# Fitting a minibinder to a Bifidobacterium glycosyltransferase-like protein

The surface this binder covers combines helices near the target's C-terminus with neighbouring strands and loops. The target is a glycosyltransferase 2-like domain-containing protein from Bifidobacterium, and the binder has 70 residues.

Target sequence: MHSLVRQSYANLEIIVVDDGSTDSSGRKCDAWAERDSRIRVIHQANKGLADARNTGLDTARGDYIGFVDSDDYTLPDMFSTMMRNIWESEADLSIISYERENPDGGIYSNALFGQKLVMTSEDAFKYVNMHGYFYVVAWDKLAKKELFDGLRYPLDAEYAEDSPVTYQLLDRAERIVYDSTPLYRYRMTKGSQSHGITDKFAQSTGNMLELVRKKYPQDEPYAAYGHLESIVGTYNRIVLAGKRKEWAEFERFARIRLRELMPLVESAKLMSKSQSLQWRLLAVSPTMYGVMYRCYKRSHPEISAH

Starting binder: DVLEVMRAFLAAGDPDSPAAKKVVDYVFGDIEIEDDDGDRVTVRLPPDDDDEDGRPRFERMTKEELEELR

A model of the two together, with the target as the first chain:
Amino acid sequence: MHSLVRQSYANLEIIVVDDGSTDSSGRKCDAWAERDSRIRVIHQANKGLADARNTGLDTARGDYIGFVDSDDYTLPDMFSTMMRNIWESEADLSIISYERENPDGGIYSNALFGQKLVMTSEDAFKYVNMHGYFYVVAWDKLAKKELFDGLRYPLDAEYAEDSPVTYQLLDRAERIVYDSTPLYRYRMTKGSQSHGITDKFAQSTGNMLELVRKKYPQDEPYAAYGHLESIVGTYNRIVLAGKRKEWAEFERFARIRLRELMPLVESAKLMSKSQSLQWRLLAVSPTMYGVMYRCYKRSHPEISAH
Amino acid sequence: DVLEVMRAFLAAGDPDSPAAKKVVDYVFGDIEIEDDDGDRVTVRLPPDDDDEDGRPRFERMTKEELEELR
């Protein structure tokens, strides 16, 4: 809350959704609302992140919409920078970068190539599927309110709810500005836990690939790469959880998509030699892939799934 | 090639042997990409077992995070 009150851009509407807290959090939010007239607090039953975001969308009166997750904070110039980028580029969607700190002290960012890009939707579907630029997260974006007309976060009580909405925003926007300046702060804690395995992200990237095929066909290799990456990432979680039998249909789906799409992705030179070998191994023998991947993870327990 | 990698891993016998570890390190090593200047940059995905796709994980976090969400 302090980081939002202290923003150098004063023209903010701050909507805080208290989704059924039973501790002092709701009263702290109410106290902040008494101290700053820009703050509005909505108390509701806990129905998950997607529902809280949709409540904010239904309530918002401002011309532009941004999201900030409760465990994160913003640097002082985040919204002034994002609004300046909108005004200078005549954009309807503004994207910035972030910094994350992992428990091991490593610093990670998708923004590997210090850049400012003014993009069409076609450009954006290329970069959203590449490393080093931006991604599907909600909290690094500031969008014209009209882009959310008839668009709400899905309520499936599962992960990856950002991506379906983000892909629609990228499609609806006429002009998108990306600024690699890292103005959002996110700290990963060692105790953070995922709740189960889902194929919802792979479904979302599959729908995105079909959208790209129809409207932005020059981006097909990038969208195929992003789709395959989401599939392999999901499969890696299935392997580590020992759930290959339960997810046999997903395994079959993964092999079919790998065989279909890898030639396109390889010809576009989007994969490292290591990724190409991994994905070919999975397509040929999921059993050998799984055994070897588990072996790799045992010798490198701190390394994330590829 | 894939068959050579599979054969080398099986030839190592013990999956925890140094030979087996070399094979899997070859297959699953970090991603390297070339920047605009031709320099190689290692891309490290977040070290996070819960990541479905090797990308930022905050979107997969639980509803406990929602207490202060807007």

Every structure and every effect on binding here is a computer model's judgment, not a measurement. Each design mutates the best binder so far, called the parent, and is compared with it.

## Helix 2 and strand 3

What happens on changing lysine 21 to arginine in helix 2 and phenylalanine 58 to tyrosine in strand 3?

Prediction: The design is a comparable predicted binder, and the parent stays. Lys21 rests on target Ser299, while Phe58 has no steady partner. The variant cannot be placed reliably, so its contacts are unknown.

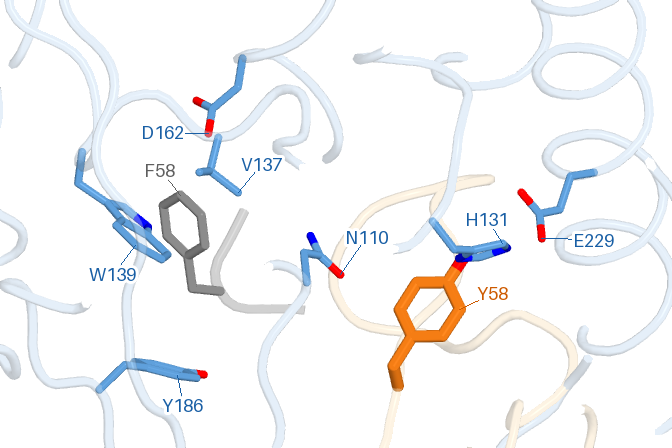
Phenylalanine 58 to tyrosine, overlaid on the parent's pose, with the old side chain gray, the new one orange and target residues, including Asn110 and His131, blue. These views use one predicted model apiece and draw its polar contacts as dashes; the discussion ignores those that don't recur across predictions.

How about valine 27 to phenylalanine and phenylalanine 28 to aspartate, both in helix 2?

Prediction: This is a poorer predicted binder, and it is dropped. Val27 lies against target Leu277 and Gln278, and Phe28 nestles among target Gln278, Tyr289, Met292, Tyr293 and Tyr296. No dependable pose emerges, but a charge in that aromatic pocket, or crowding at position 27, could be responsible.

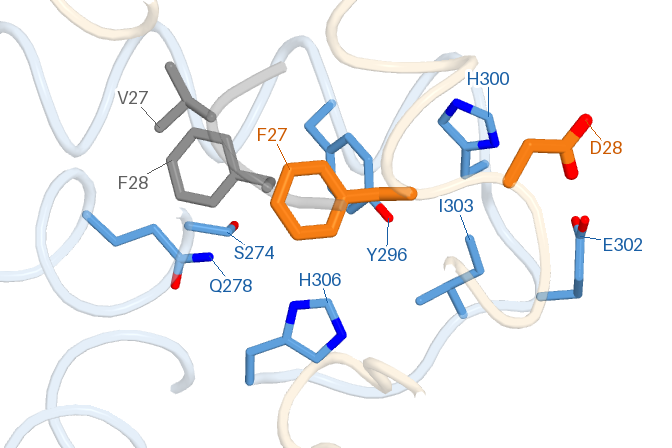
Valine 27 to phenylalanine and phenylalanine 28 to aspartate, overlaid near target Gln278 and Tyr296.

## The long loop and helix 3

Does the loop after strand 2 accept proline 46 to asparagine and proline 47 to aspartate?

Prediction: Expected binding is about level, and the parent stays. The prolines lean on target Arg100 and Tyr108, respectively. In a shifted pose, Asn46 grazes target Ile303 and Asp47 hydrogen-bonds to target Tyr293, perhaps an even exchange.

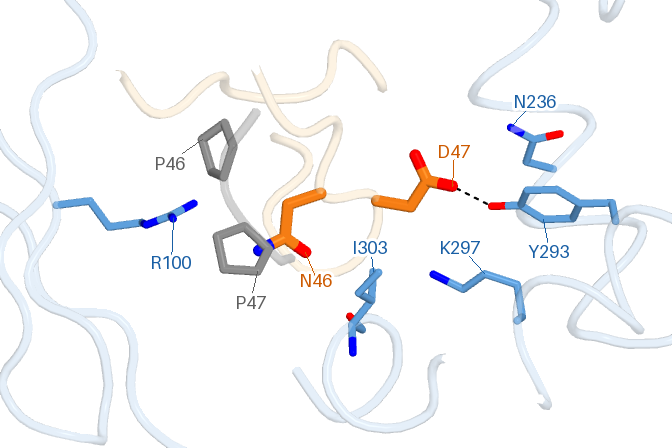
Proline 46 to asparagine and proline 47 to aspartate, with target Arg100, Tyr293 and Ile303.

What follows from glutamate 52 to aspartate in that loop, plus leucine 66 to isoleucine and glutamate 67 to phenylalanine in helix 3?

Prediction: It is neither a better nor a poorer predicted binder, and is not kept. Position 52 loses its faint contact with target Tyr159 and Ala160. The pose moves, and the previously unengaged positions 66 and 67 form backbone hydrogen bonds with target Val68 and Ile15. Lost packing on target Phe113 and Phe201 may offset this.

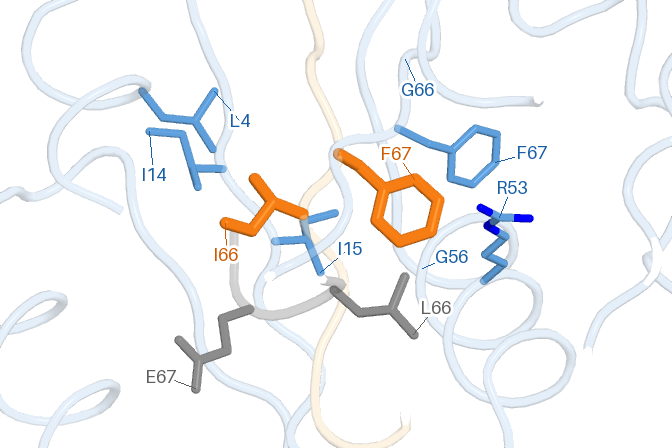
Leucine 66 to isoleucine and glutamate 67 to phenylalanine, with target Ile15, Arg53 and Phe67.

What about proline 46 to serine with phenylalanine 58 to leucine?

Prediction: A similar predicted binder results, so the parent remains. As the pose shifts, position 46 trades packing on target Arg100 for a brush with target Lys297. Leu58, like Phe58, finds no lasting contact.

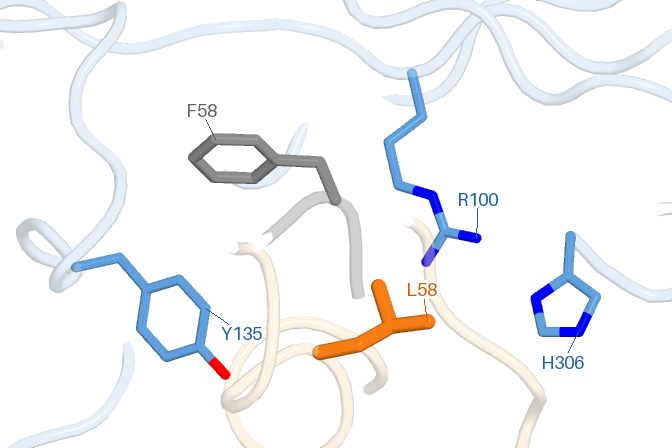
Phenylalanine 58 to leucine, with target Arg100, Tyr135 and His306.

## The end of helix 2 and the loops

How does the end of helix 2 respond to phenylalanine 28 to lysine and glycine 29 to glutamate?

Prediction: The pair makes a poorer predicted binder and is discarded. Gly29 only skims target Ser274, Gln278 and Tyr296, whereas Phe28 fills the aromatic pocket. The new pose is uncertain. Both designs that put a charge at position 28 fall behind, suggesting the ring matters, though neither isolates it.

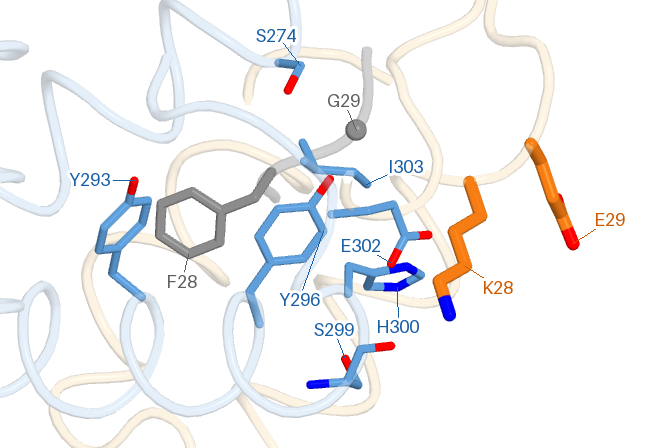
Phenylalanine 28 to lysine and glycine 29 to glutamate, overlaid near target Tyr293 and Tyr296.

What comes of proline 56 to lysine in the long loop and glutamate 59 to aspartate in strand 3?

Prediction: Modelled binding hardly changes, and the parent stays. Pro56 lightly touches target Tyr135, and Glu59 has no regular partner, so there may be little to lose. The variant's placement is unresolved.

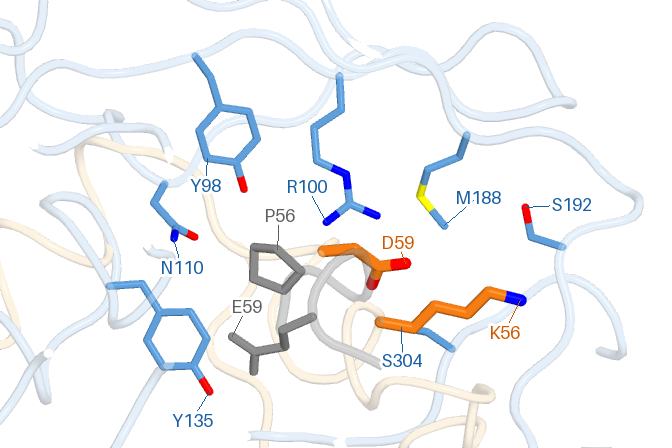
Proline 56 to lysine and glutamate 59 to aspartate, overlaid near target Arg100 and Tyr135.

And aspartate 50 to glutamate with glutamate 52 to leucine, in the same loop?

Prediction: This is an equivalent predicted binder, and it is not adopted. Asp50 just reaches target Gln193 and Arg237, as Glu52 does target Tyr159 and Ala160. Without a trustworthy pose, the replacements cannot be interpreted.

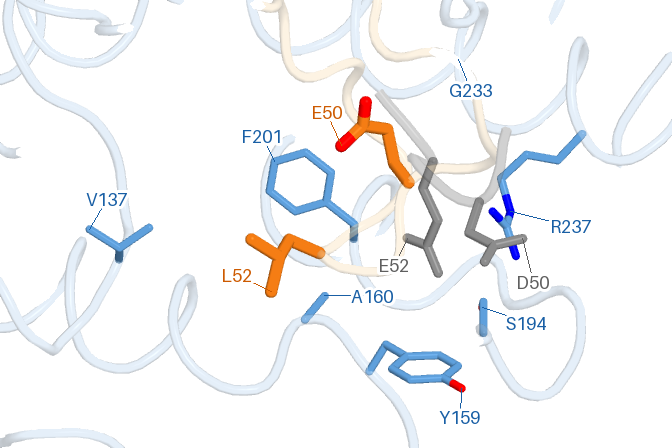
Aspartate 50 to glutamate and glutamate 52 to leucine, overlaid near target Tyr159 and Arg237.

## The strands and their surroundings

What if lysine 21 to arginine comes with glutamate 59 to valine?

Prediction: The design is a far better predicted binder and becomes the parent. The pose shifts, and position 21 lets go of target Ser299. Where Glu59 had no steady contact, Val59 sits against target Tyr108. Valine suits strands and offers the ring a nonpolar surface, making it the likelier contributor, although neither mutation is tested alone.

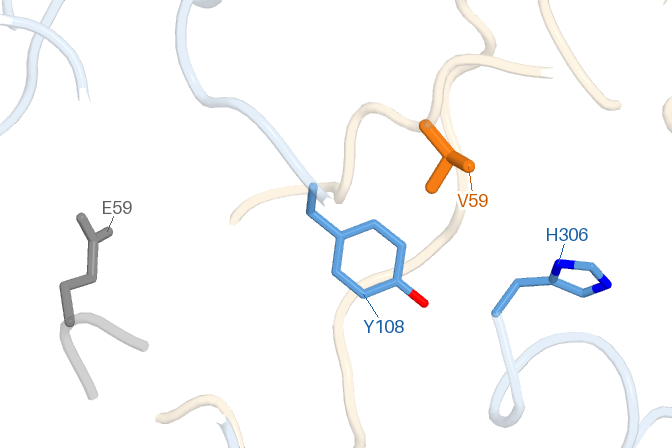
Glutamate 59 to valine, with target Tyr108 and His306.

How do valine 23 to leucine in helix 2, glutamate 32 to aspartate in strand 1 and arginine 40 to tyrosine in a loop fare?

Prediction: Together they give a poorer predicted binder, and none is retained. Leu23 meets target Met292 more fully than valine does, the shorter Asp32 loses slight contact with target Ser272 and Ser274, and position 40 stays unengaged. These contacts do not readily explain the decline.

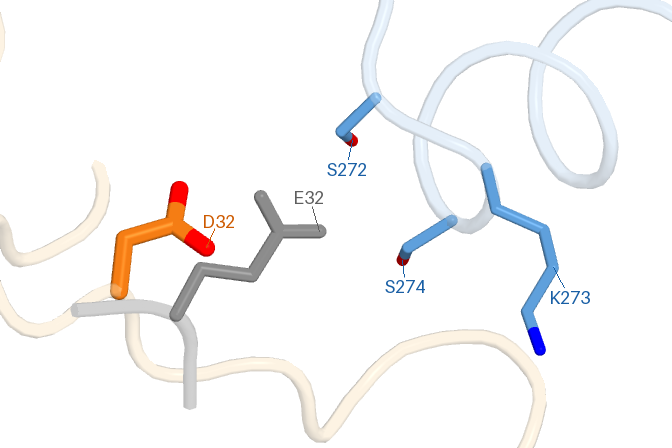
Glutamate 32 to aspartate, with target Ser272, Lys273 and Ser274.

What do two loop mutations, glycine 29 to asparagine and aspartate 53 to glycine, do alongside phenylalanine 58 to tyrosine?

Prediction: They yield a better predicted binder, and all three carry forward. Asn29 turns a glancing contact with target Tyr296 into packing and a hydrogen bond, while Gly53 loosens contact with target Tyr135 and Phe201. Phe58 in this parent touches target Leu112 and His131; Tyr58 lies along target Ser109 through Leu112 and Gly132, pairing backbones with Ser109. That backbone bond also appears in the previous, poorer design, so it is unlikely to explain the gain alone.

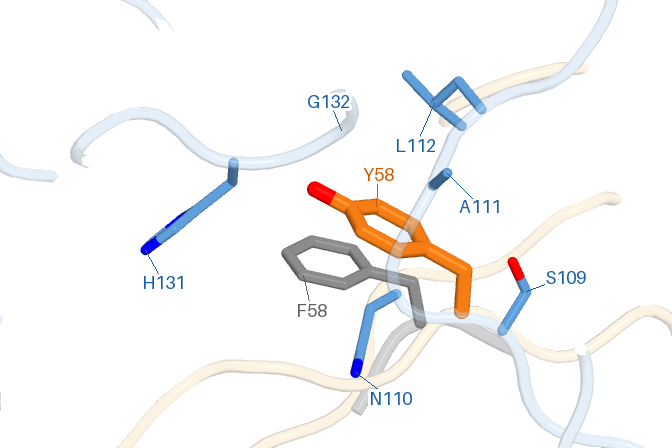
Phenylalanine 58 to tyrosine, with target Ser109 through Leu112, His131 and Gly132.

## The charged loops and the middle of helix 2

What is the effect of aspartate 16 to arginine and arginine 55 to tyrosine, both in loops?

Prediction: Computed binding is much the same, and the parent stays. Asp16's salt bridge with target Arg298 becomes a meeting of like charges. Tyr55 keeps contact with target Tyr135 but loses Arg55's salt bridge to target Glu229. Gains elsewhere, including binder Met6 against target Val284, may compensate.

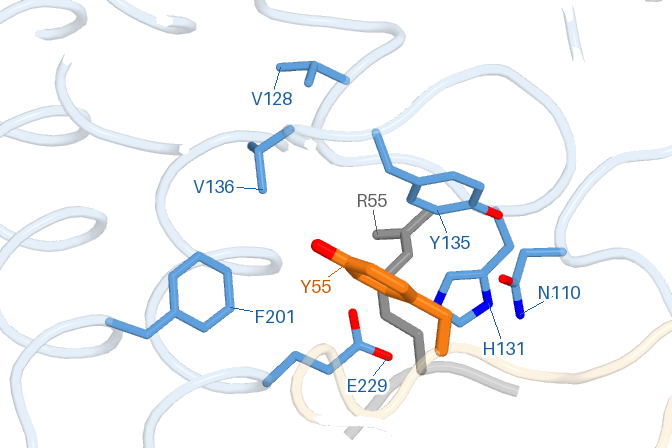
Arginine 55 to tyrosine, with target His131, Tyr135 and Glu229.

What about aspartate 25 to asparagine in helix 2 and aspartate 48 to leucine in the long loop?

Prediction: A better predicted binder emerges and takes over as parent. Asn25 preserves the hydrogen bond and packing with target His300. Position 48 exchanges a salt bridge to target Arg100 for packing on target Tyr108 and Ser304. Covering more of that ring plausibly helps, though removing negative charge at either position could too.

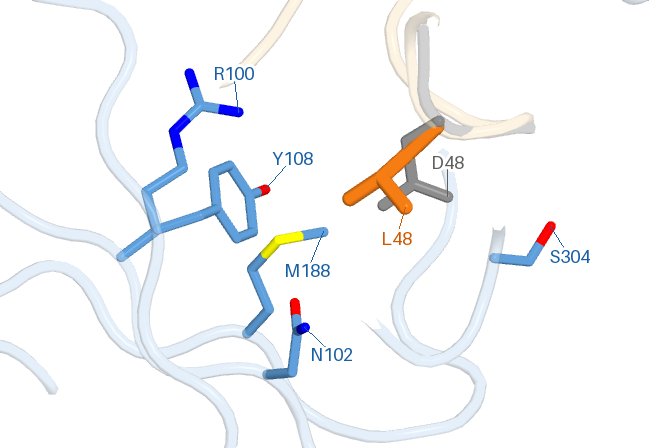
Aspartate 48 to leucine, with target Arg100, Tyr108 and Ser304.

How does helix 2 take valine 24 to leucine and tyrosine 26 to arginine?

Prediction: This is a far poorer predicted binder, so the parent stands. Val24 fits against target Met292, Cys295 and Tyr296, and Tyr26 covers target Leu277. The variant has no reliable pose. Leucine may crowd a snug site, or arginine may suit a nonpolar neighbour badly.

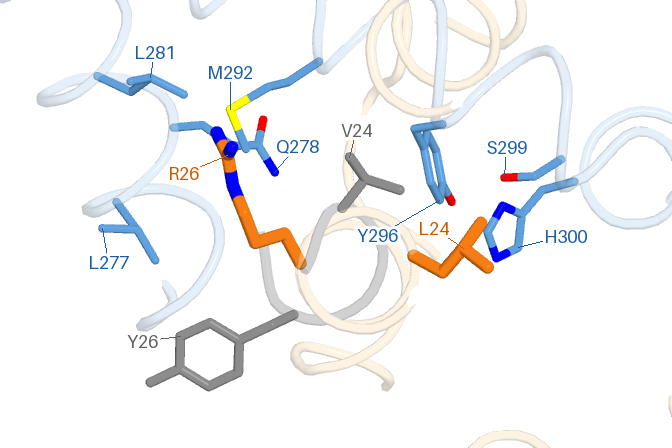
Valine 24 to leucine and tyrosine 26 to arginine, overlaid near target Leu277, Met292 and Tyr296.

## The whole interface

The best design carries Arg21, Asn25, Asn29, Leu48, Gly53, Tyr58 and Val59. It is a far better predicted binder than the start, with a confidently modelled interface.

Final binder: DVLEVMRAFLAAGDPDSPAARKVVNYVFNDIEIEDDDGDRVTVRLPPLDDDEGGRPRYVRMTKEELEELR

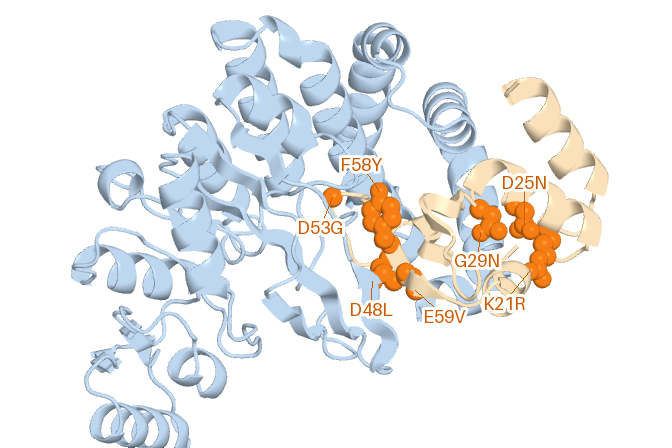
The final complex, with the target pale blue, the binder pale orange and mutated side chains as orange spheres.

The predictions favor a nonpolar face against the target's C-terminal helices. Binder Val2, Val5, Met6, Phe9 and Leu10, never varied here, form it with Val24, Tyr26, Val27 and the aromatic Phe28. At its edge, neutral hydrogen-bonding side chains at 25 and 29 meet target His300 and Tyr296.

On the second patch, they favor aliphatic residues at binder positions 48 and 59 around target Tyr108, with tyrosine at 58 along the adjoining loop, though each arrives with other mutations. Individual salt bridges appear replaceable. The changes to avoid, tested only in pairs, are charge at binder positions 26 or 28 and extra bulk at 24 or 27.